Interviewer: What surface does this minibinder cover?

Designer: An exposed strand edge and the neighbouring helix and loops of a putative (3R)-hydroxymyristoyl-(acyl-carrier-protein) dehydratase from Paenibacillus. All structures and outcomes here are computed, not measured.

Interviewer: The target sequence is: MSEELIHIQDVLPHRSPFLLLDGVTGYETSQWAKGYKLVTSSEWFITEANPYMPPMLIVESLAQLAAFAAIDKRGISYLTNLNGVRFHSLAKPGDRIDLYFEVVKRRRGYILGSGRATVGERLVAEAEEIVSLDQ

The starting binder is: MDLTRLIEKEIVSDIDGDPKRKRYTFKVPGDDHHLAIMAVAQRIAAVPGVVKLEADIRLVGDYLIFIVEVELN

Folding the sequences together gives this model.
């Protein structure tokens, strides 16, 4: 049984080169979302001096993923806080970054969640608190 | 593509007087947080020798305030 492909561009307004999420593999509204980013050597952010995905762009991938846990998935959720961002290892061309966003609390009009990014079992990045509007 | 022009203010200081540990504070318009994160990402990617990074981002008024702490090689 194969997982159904979710059409990211039907949800997010981002397009190349600003779309930093290559697939959404599942979500449950107000609960969680899972996706991935494939790091390629032709990405605009891969440079000779820094031949890896900048850690802050992995945070952006998590922020884009968080929209799929929102009630209104019409693209833009408005980020109010992102706390406890830590980077543990690098992601390089050839890596698949698996992304996970989990809702921790839901308030009137916003979602508080956490996120992590892994390559296989290797932790790459985490964000302890992601707070965005859920319109 | 030069998204760093979105950064309205940048402050850099040494952490605990250590020139290999820097704290960057960025003030970026908050109307599109995706572009703000990408602008800061591009700016930090230009810093040579980053081996560790921690960050916090907070909306203050109409601006996203980034506190990015790095360790350098």
């Amino acid at each position: 049984m194969s997982e159904e492909l979710i059409h990211i561009q039907d949800v997010l307004p981002h397009r190349s080169p600003f779309l930093l999420l290559d697939g959404v593999t599942g979500y449950e509204t107000s609960q969680w979302a899972k996706g991935y980013k494939l790091v390629t050597s032709s990405e605009w952010f891969i440079t000779e001096a820094n031949p890896y995905m900048p850690p802050m762009l992995i945070v952006e991938s998590l922020a884009q993923l968080a929209a799929f846990a929102a009630i209104d998935k019409r693209g833009i959720s408005y980020l109010t806080n992102l706390n406890g961002v830590r980077f543990h290892s690098l992601a390089k061309p050839g890596d698949r970054i698996d992304l996970y966003f989990e809702v921790v609390k839901r308030r009137r009009g916003y979602i508080l969640g956490s996120g992590r990014a892994t390559v296989g079992e290797r932790l790459v990045a985490e964000a302890e608190e992601i707070v965005s509007l859920d319109q | 593509m030069d998204l760093t022009r979105l950064i309205e203010k940048e402050i850099v200081s040494d952490i605990d007087g250590d020139p290999k540990r820097k704290r960057y504070t960025f003030k970026v318009p908050g109307d599109d947080h995706h572009l703000a994160i990408m602008a800061v990402a591009q700016r930090i990617a230009a810093v040579p020798g980053v081996v560790k990074l921690e960050a916090d981002i907070r909306l203050v008024g109409d601006y996203l305030i980034f506190i990015v702490e790095v360790e350098l090689n």

The first edit is Ala45Gln, where the binder's helix touches target Pro54 and makes a backbone hydrogen bond to Asn50. What happens?

Designer: The modelled interaction is essentially unchanged. Glutamine keeps both contacts and also leans on Asn50, but the start remains the running best.

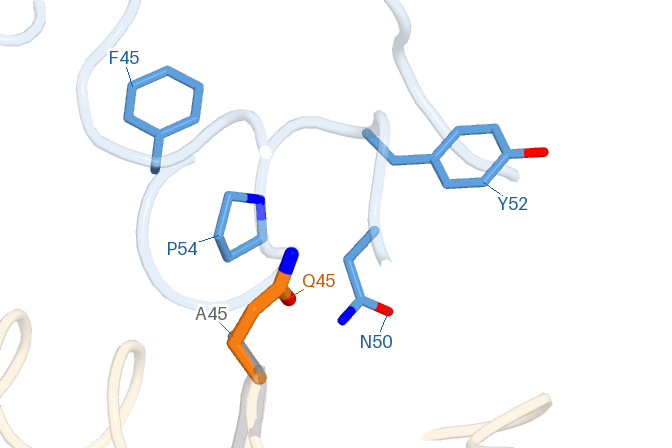
Ala45Gln near target Asn50 and Pro54, with the old side chain gray, the new one orange and target residues blue. Throughout, dashed lines are the polar contacts of just the one model drawn; the text follows the consensus of the predictions, so the two can differ.

Interviewer: What about Ala41Thr, against target Met56 and Leu57?

Designer: It is predicted to bind much more weakly, and the binder cannot be placed reliably. There is probably no room for a branched side chain.

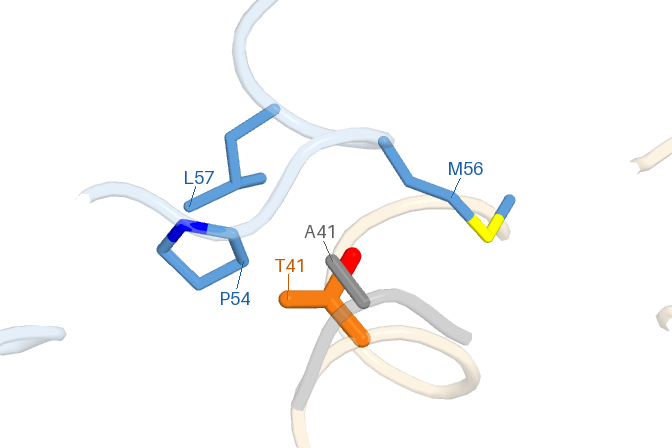
Ala41Thr near target Pro54, Met56 and Leu57.

Interviewer: And Met1Tyr with Leu53Glu? Methionine covers target Pro17, Phe18 and Trp44, while leucine touches target Phe87 and pairs with its backbone.

Designer: They perform about the same in silico and are not kept. Tyrosine reaches only Phe18; glutamate loses the backbone bond but rests against target Pro55 and Phe87.

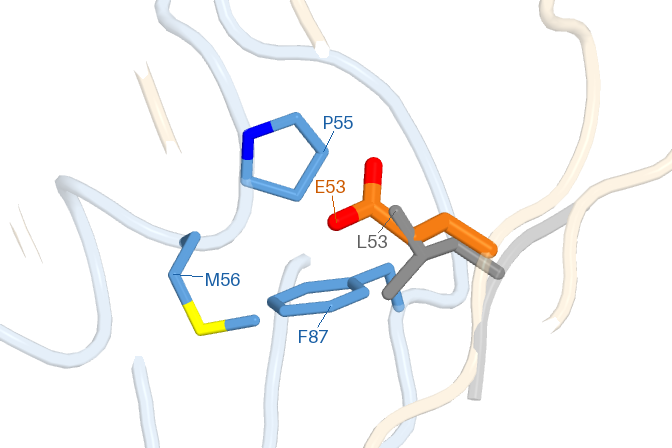
Leu53Glu near target Pro55, Met56 and Phe87.

Interviewer: Next come His34Asp and Leu59Lys. Histidine hydrogen-bonds to target His14 and Glu60, and leucine pairs with target Thr80.

Designer: Predicted binding holds level, and the start stays. Aspartate still bonds to His14 but puts negative charge beside Glu60, and lysine finds no steady partner. The contacts don't explain this tolerance.

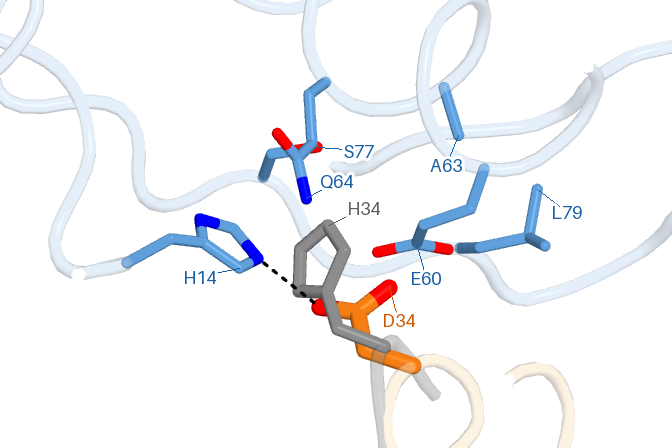
His34Asp near target His14 and Glu60.

Interviewer: How about Ile37Leu with Ile57Met? The first isoleucine touches target Glu60, and the second pairs with target Leu82.

Designer: This is expected to be a much stronger binder and becomes the running best. Leucine spans target Met56, Glu60 and Leu82, while methionine keeps the pairing and lies along target Leu79 through Leu82. Without branching near the backbone, both may fit better, though the trial doesn't separate them.

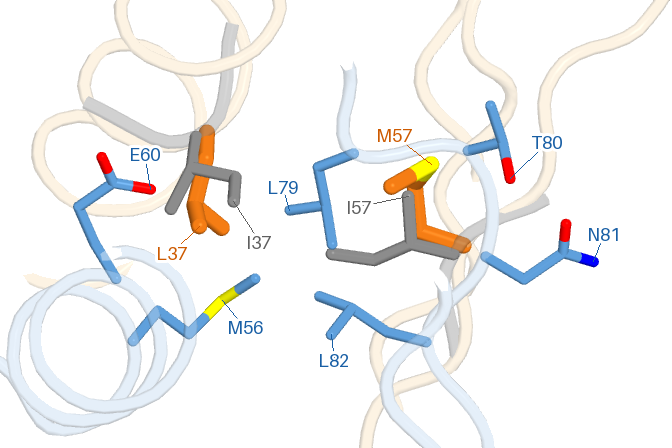
Ile37Leu and Ile57Met near target Met56, Glu60 and Leu79 through Leu82.

Interviewer: Then Gly30Ser with Met57Ile? Glycine has no steady contact, and methionine lines that target strand.

Designer: The modelled interaction gets weaker. Serine gains nothing, isoleucine only grazes target Leu79 and Thr80, and backbone bonds to target Val85 and Phe87 disappear. The strand pairing seems to loosen.

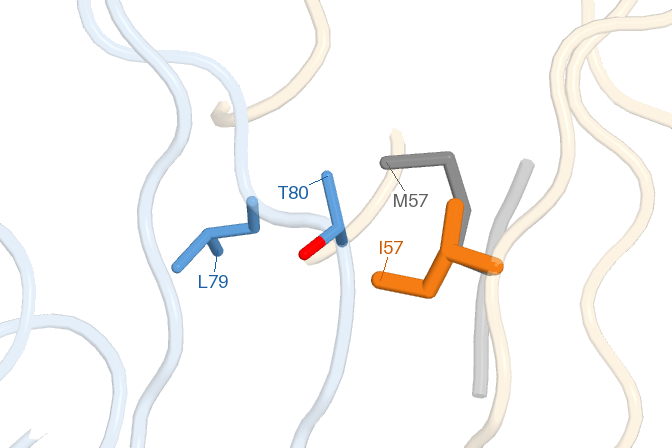
Met57Ile near target Leu79 and Thr80, with the old binder laid onto the new pose.

Interviewer: What does His33Arg do? Histidine touches target Tyr78 and Leu79 and bonds to the backbone of Ser77 and Leu79.

Designer: It outperforms the running best in silico and replaces it. Arginine retains only the Leu79 contacts, while binder Ile44 gains target Met56 and binder Leu37 loses it. None of this clearly explains the gain.

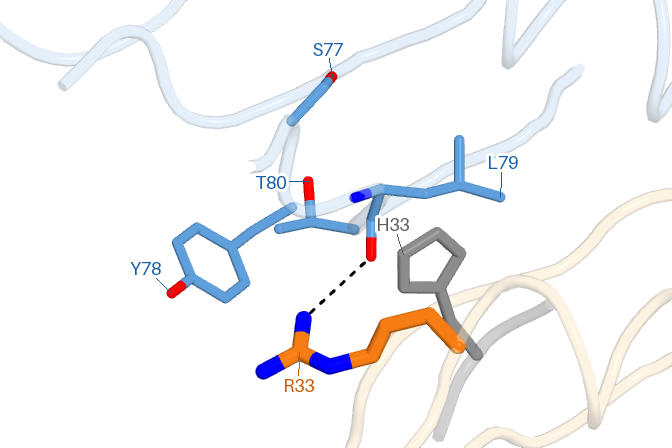
His33Arg near target Ser77, Tyr78 and Leu79.

Interviewer: Take Met38Arg, Ala45Asp and Ala55Met together. On the target, Met38 touches Phe18, Leu57 and Glu60, while the alanines touch Pro54 and Val85, respectively.

Designer: That design is predicted to bind far more weakly. Asp45 and Met55 add contacts, but arginine lies among target Phe18, Trp44 and Leu57, and the binder's N-terminus loses contacts there. Charge in that greasy patch may be responsible, though no edit is isolated.

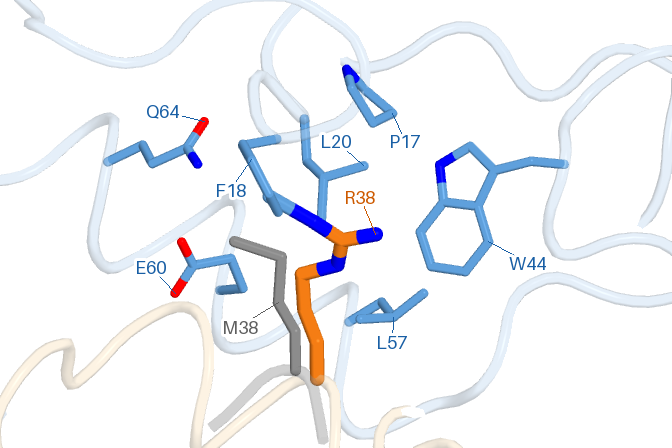
Met38Arg near target Phe18, Trp44 and Leu57.

Interviewer: And Leu53Arg alone? Leucine now touches target Met56 and pairs with Phe87.

Designer: It underperforms by a wide margin in silico. Arginine keeps the pairing but trades Met56 for packing against target Pro55 and Phe87. Binder Arg33 also loses its bond to target Leu79, which may contribute.

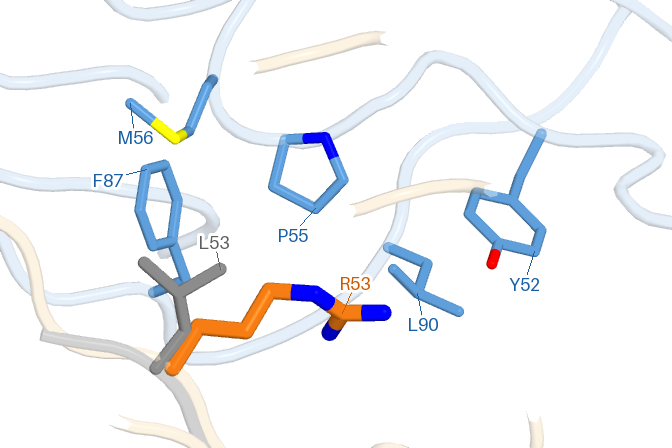
Leu53Arg near target Pro55, Met56 and Phe87.

Interviewer: What of His34Arg, Ala55Ile and Met57Leu? Histidine bonds to target Glu60 and Ser77, and the others pair with target Val85 and Leu82.

Designer: A much weaker binder is expected, with no trustworthy placement. Crowding is plausible, but no single edit can be blamed.

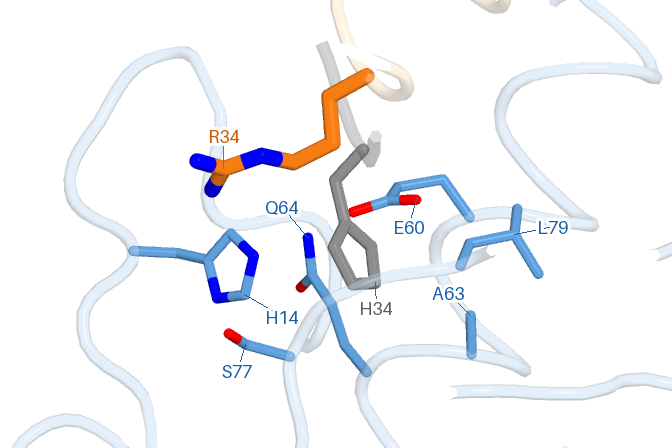
His34Arg near target His14, Glu60 and Ser77.

Interviewer: Now Arg33Leu, His34Phe and Gln42Phe. Arginine bonds to target Leu79, histidine to target Glu60 and Ser77, and glutamine brushes target Trp44. The result?

Designer: The modelled interaction gets far weaker. The new side chains all touch the target, but those hydrogen bonds vanish and binder Met1 leaves its patch. Hydrophobic contact apparently doesn't compensate.

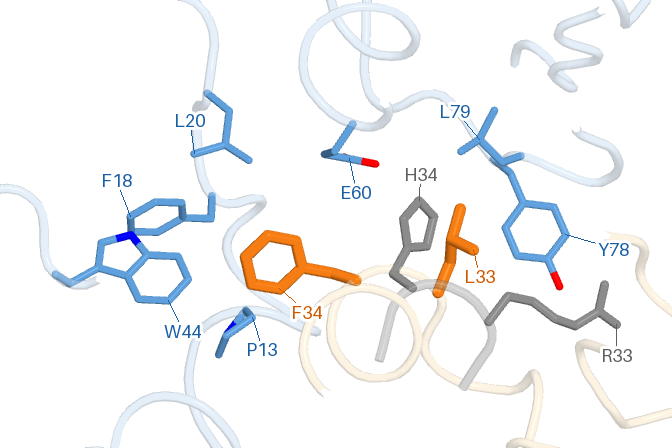
His34Phe and Arg33Leu near target Phe18, Glu60 and Leu79.

Interviewer: And His34Thr by itself? Besides making those bonds, histidine rests against target His14, Glu60 and Ala63.

Designer: It is predicted to bind much more weakly. Threonine bonds to His14 and Glu60 but misses Ala63 and Ser77. Shorter reach is at most a partial explanation, since aspartate is tolerated in an earlier combination.

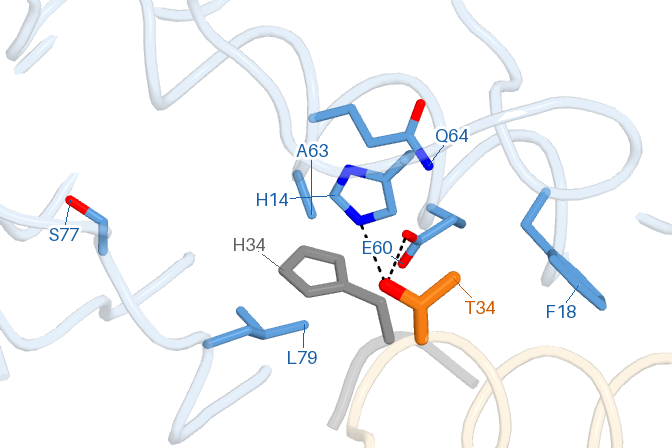
His34Thr near target His14, Glu60, Ala63 and Ser77.

Interviewer: How do Arg33Ser, Leu53Arg and Arg58Glu fare? Arg33 holds target Leu79, Leu53 meets target Met56 and Phe87, and Arg58 skims target Thr80 and Asn81.

Designer: This design is predicted to bind more tightly and becomes the running best. Serine keeps the Leu79 bond and touches target Tyr78, which also gains a bond from binder Gly30's backbone. Arg53 lies against target Pro55 and Phe87, and Glu58 stays peripheral. Since Leu53Arg alone is costly, its companions presumably offset it.

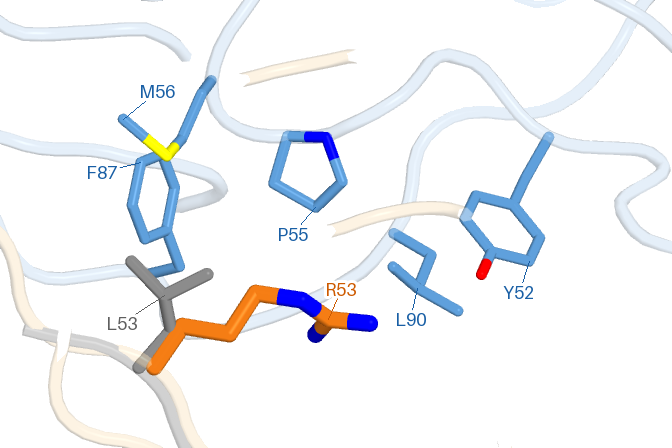
Leu53Arg near target Tyr52, Pro55 and Phe87.

Interviewer: What about His34Tyr with Glu54Lys? Histidine still bonds to target Glu60 and Ser77, and glutamate touches target Arg86.

Designer: The pair underperforms in silico. Tyrosine spreads to target Ala63 and Gln64 but loses the hydrogen bonds, while lysine puts positive charge beside Arg86. Either could hurt.

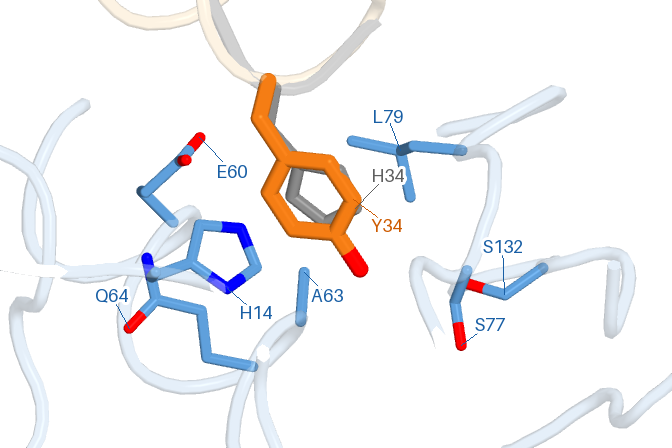
His34Tyr near target His14, Glu60 and Gln64.

Interviewer: And Met1Leu with Arg53Gln? Methionine covers target Pro17, Phe18 and Trp44, and arginine covers target Pro55 and Phe87.

Designer: Predicted binding is about the same, so neither is kept. Leucine gives up Pro17, and glutamine preserves arginine's contacts, suggesting the charge is dispensable.

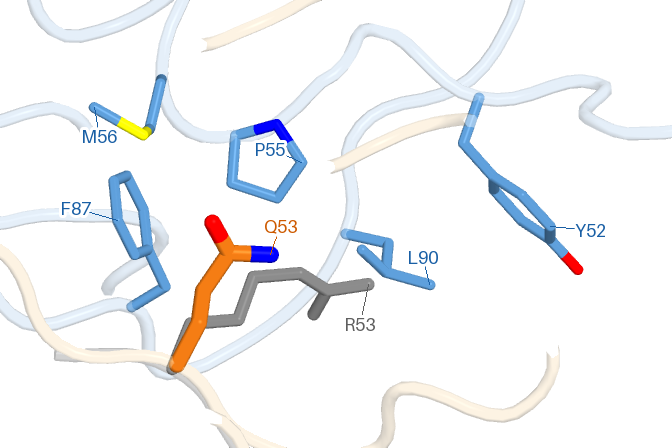
Arg53Gln near target Pro55 and Phe87.

Interviewer: Then Ser33Phe with Met57Ile? Serine touches target Tyr78 and bonds to Leu79, and methionine follows the strand to Leu82.

Designer: This is expected to be a far weaker binder. Phenylalanine lies along the strand without the hydrogen bond, and isoleucine contacts only Leu82. Both losses may matter.

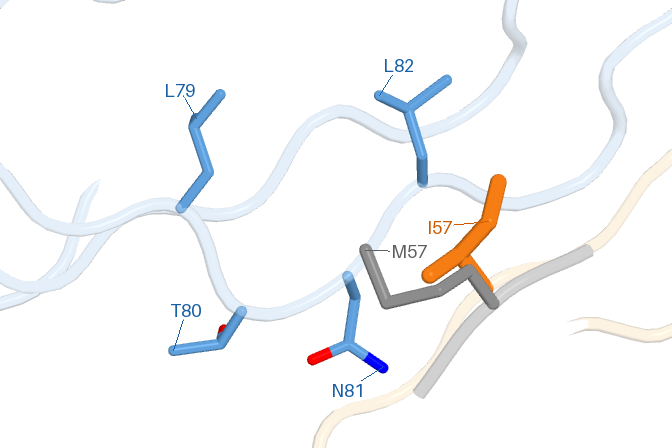
Met57Ile near target Leu79, Thr80, Asn81 and Leu82.

Interviewer: And Arg53Met, against target Pro55 and Phe87?

Designer: The modelled interaction stays level, and the edit is not kept. Methionine adds target Met56 and restores backbone pairing with Phe87, so extra contacts here seem to buy little.

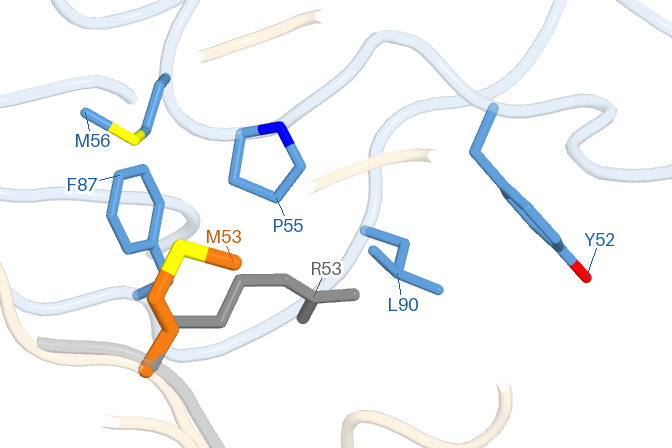
Arg53Met near target Pro55, Met56 and Phe87.

Interviewer: Which design is best overall?

Designer: The one carrying His33Ser, Ile37Leu, Leu53Arg, Ile57Met and Arg58Glu, predicted to bind much more tightly than the start: MDLTRLIEKEIVSDIDGDPKRKRYTFKVPGDDSHLALMAVAQRIAAVPGVVKREADMELVGDYLIFIVEVELN

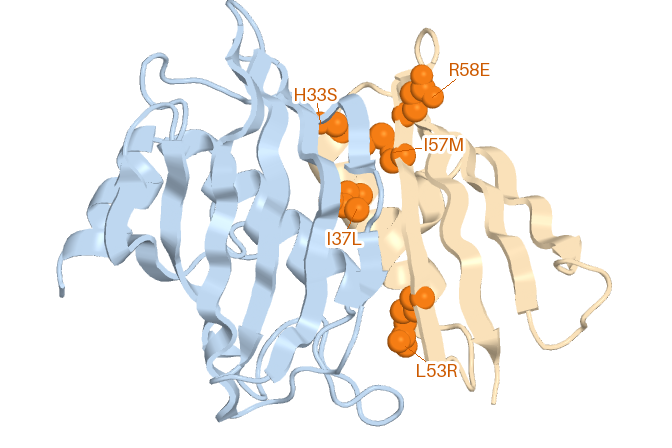
The final complex, with the target pale blue, the binder pale orange and side chains that differ from the start as orange spheres.

Interviewer: What does this target want from a binder?

Designer: The predictions favor a strand whose positions 55, 57 and 59 pair with target Val85, Leu82 and Thr80, beside a helix covering target Phe18, Met56 and Leu57. On the binder, they favor Leu37 together with Met57, hydrophobic Met38, small Ala41, and hydrogen-bonding side chains at 33 and 34, here serine and histidine. Positions 1 and 45 allow some variety, and 53 depends on context.

They disfavor threonine at 34 or 41 and Leu53Arg alone. Judging only from combined edits, they also argue against charge at 38, lysine facing target Arg86, isoleucine at 57 and bulky hydrophobic side chains at 33 or 34.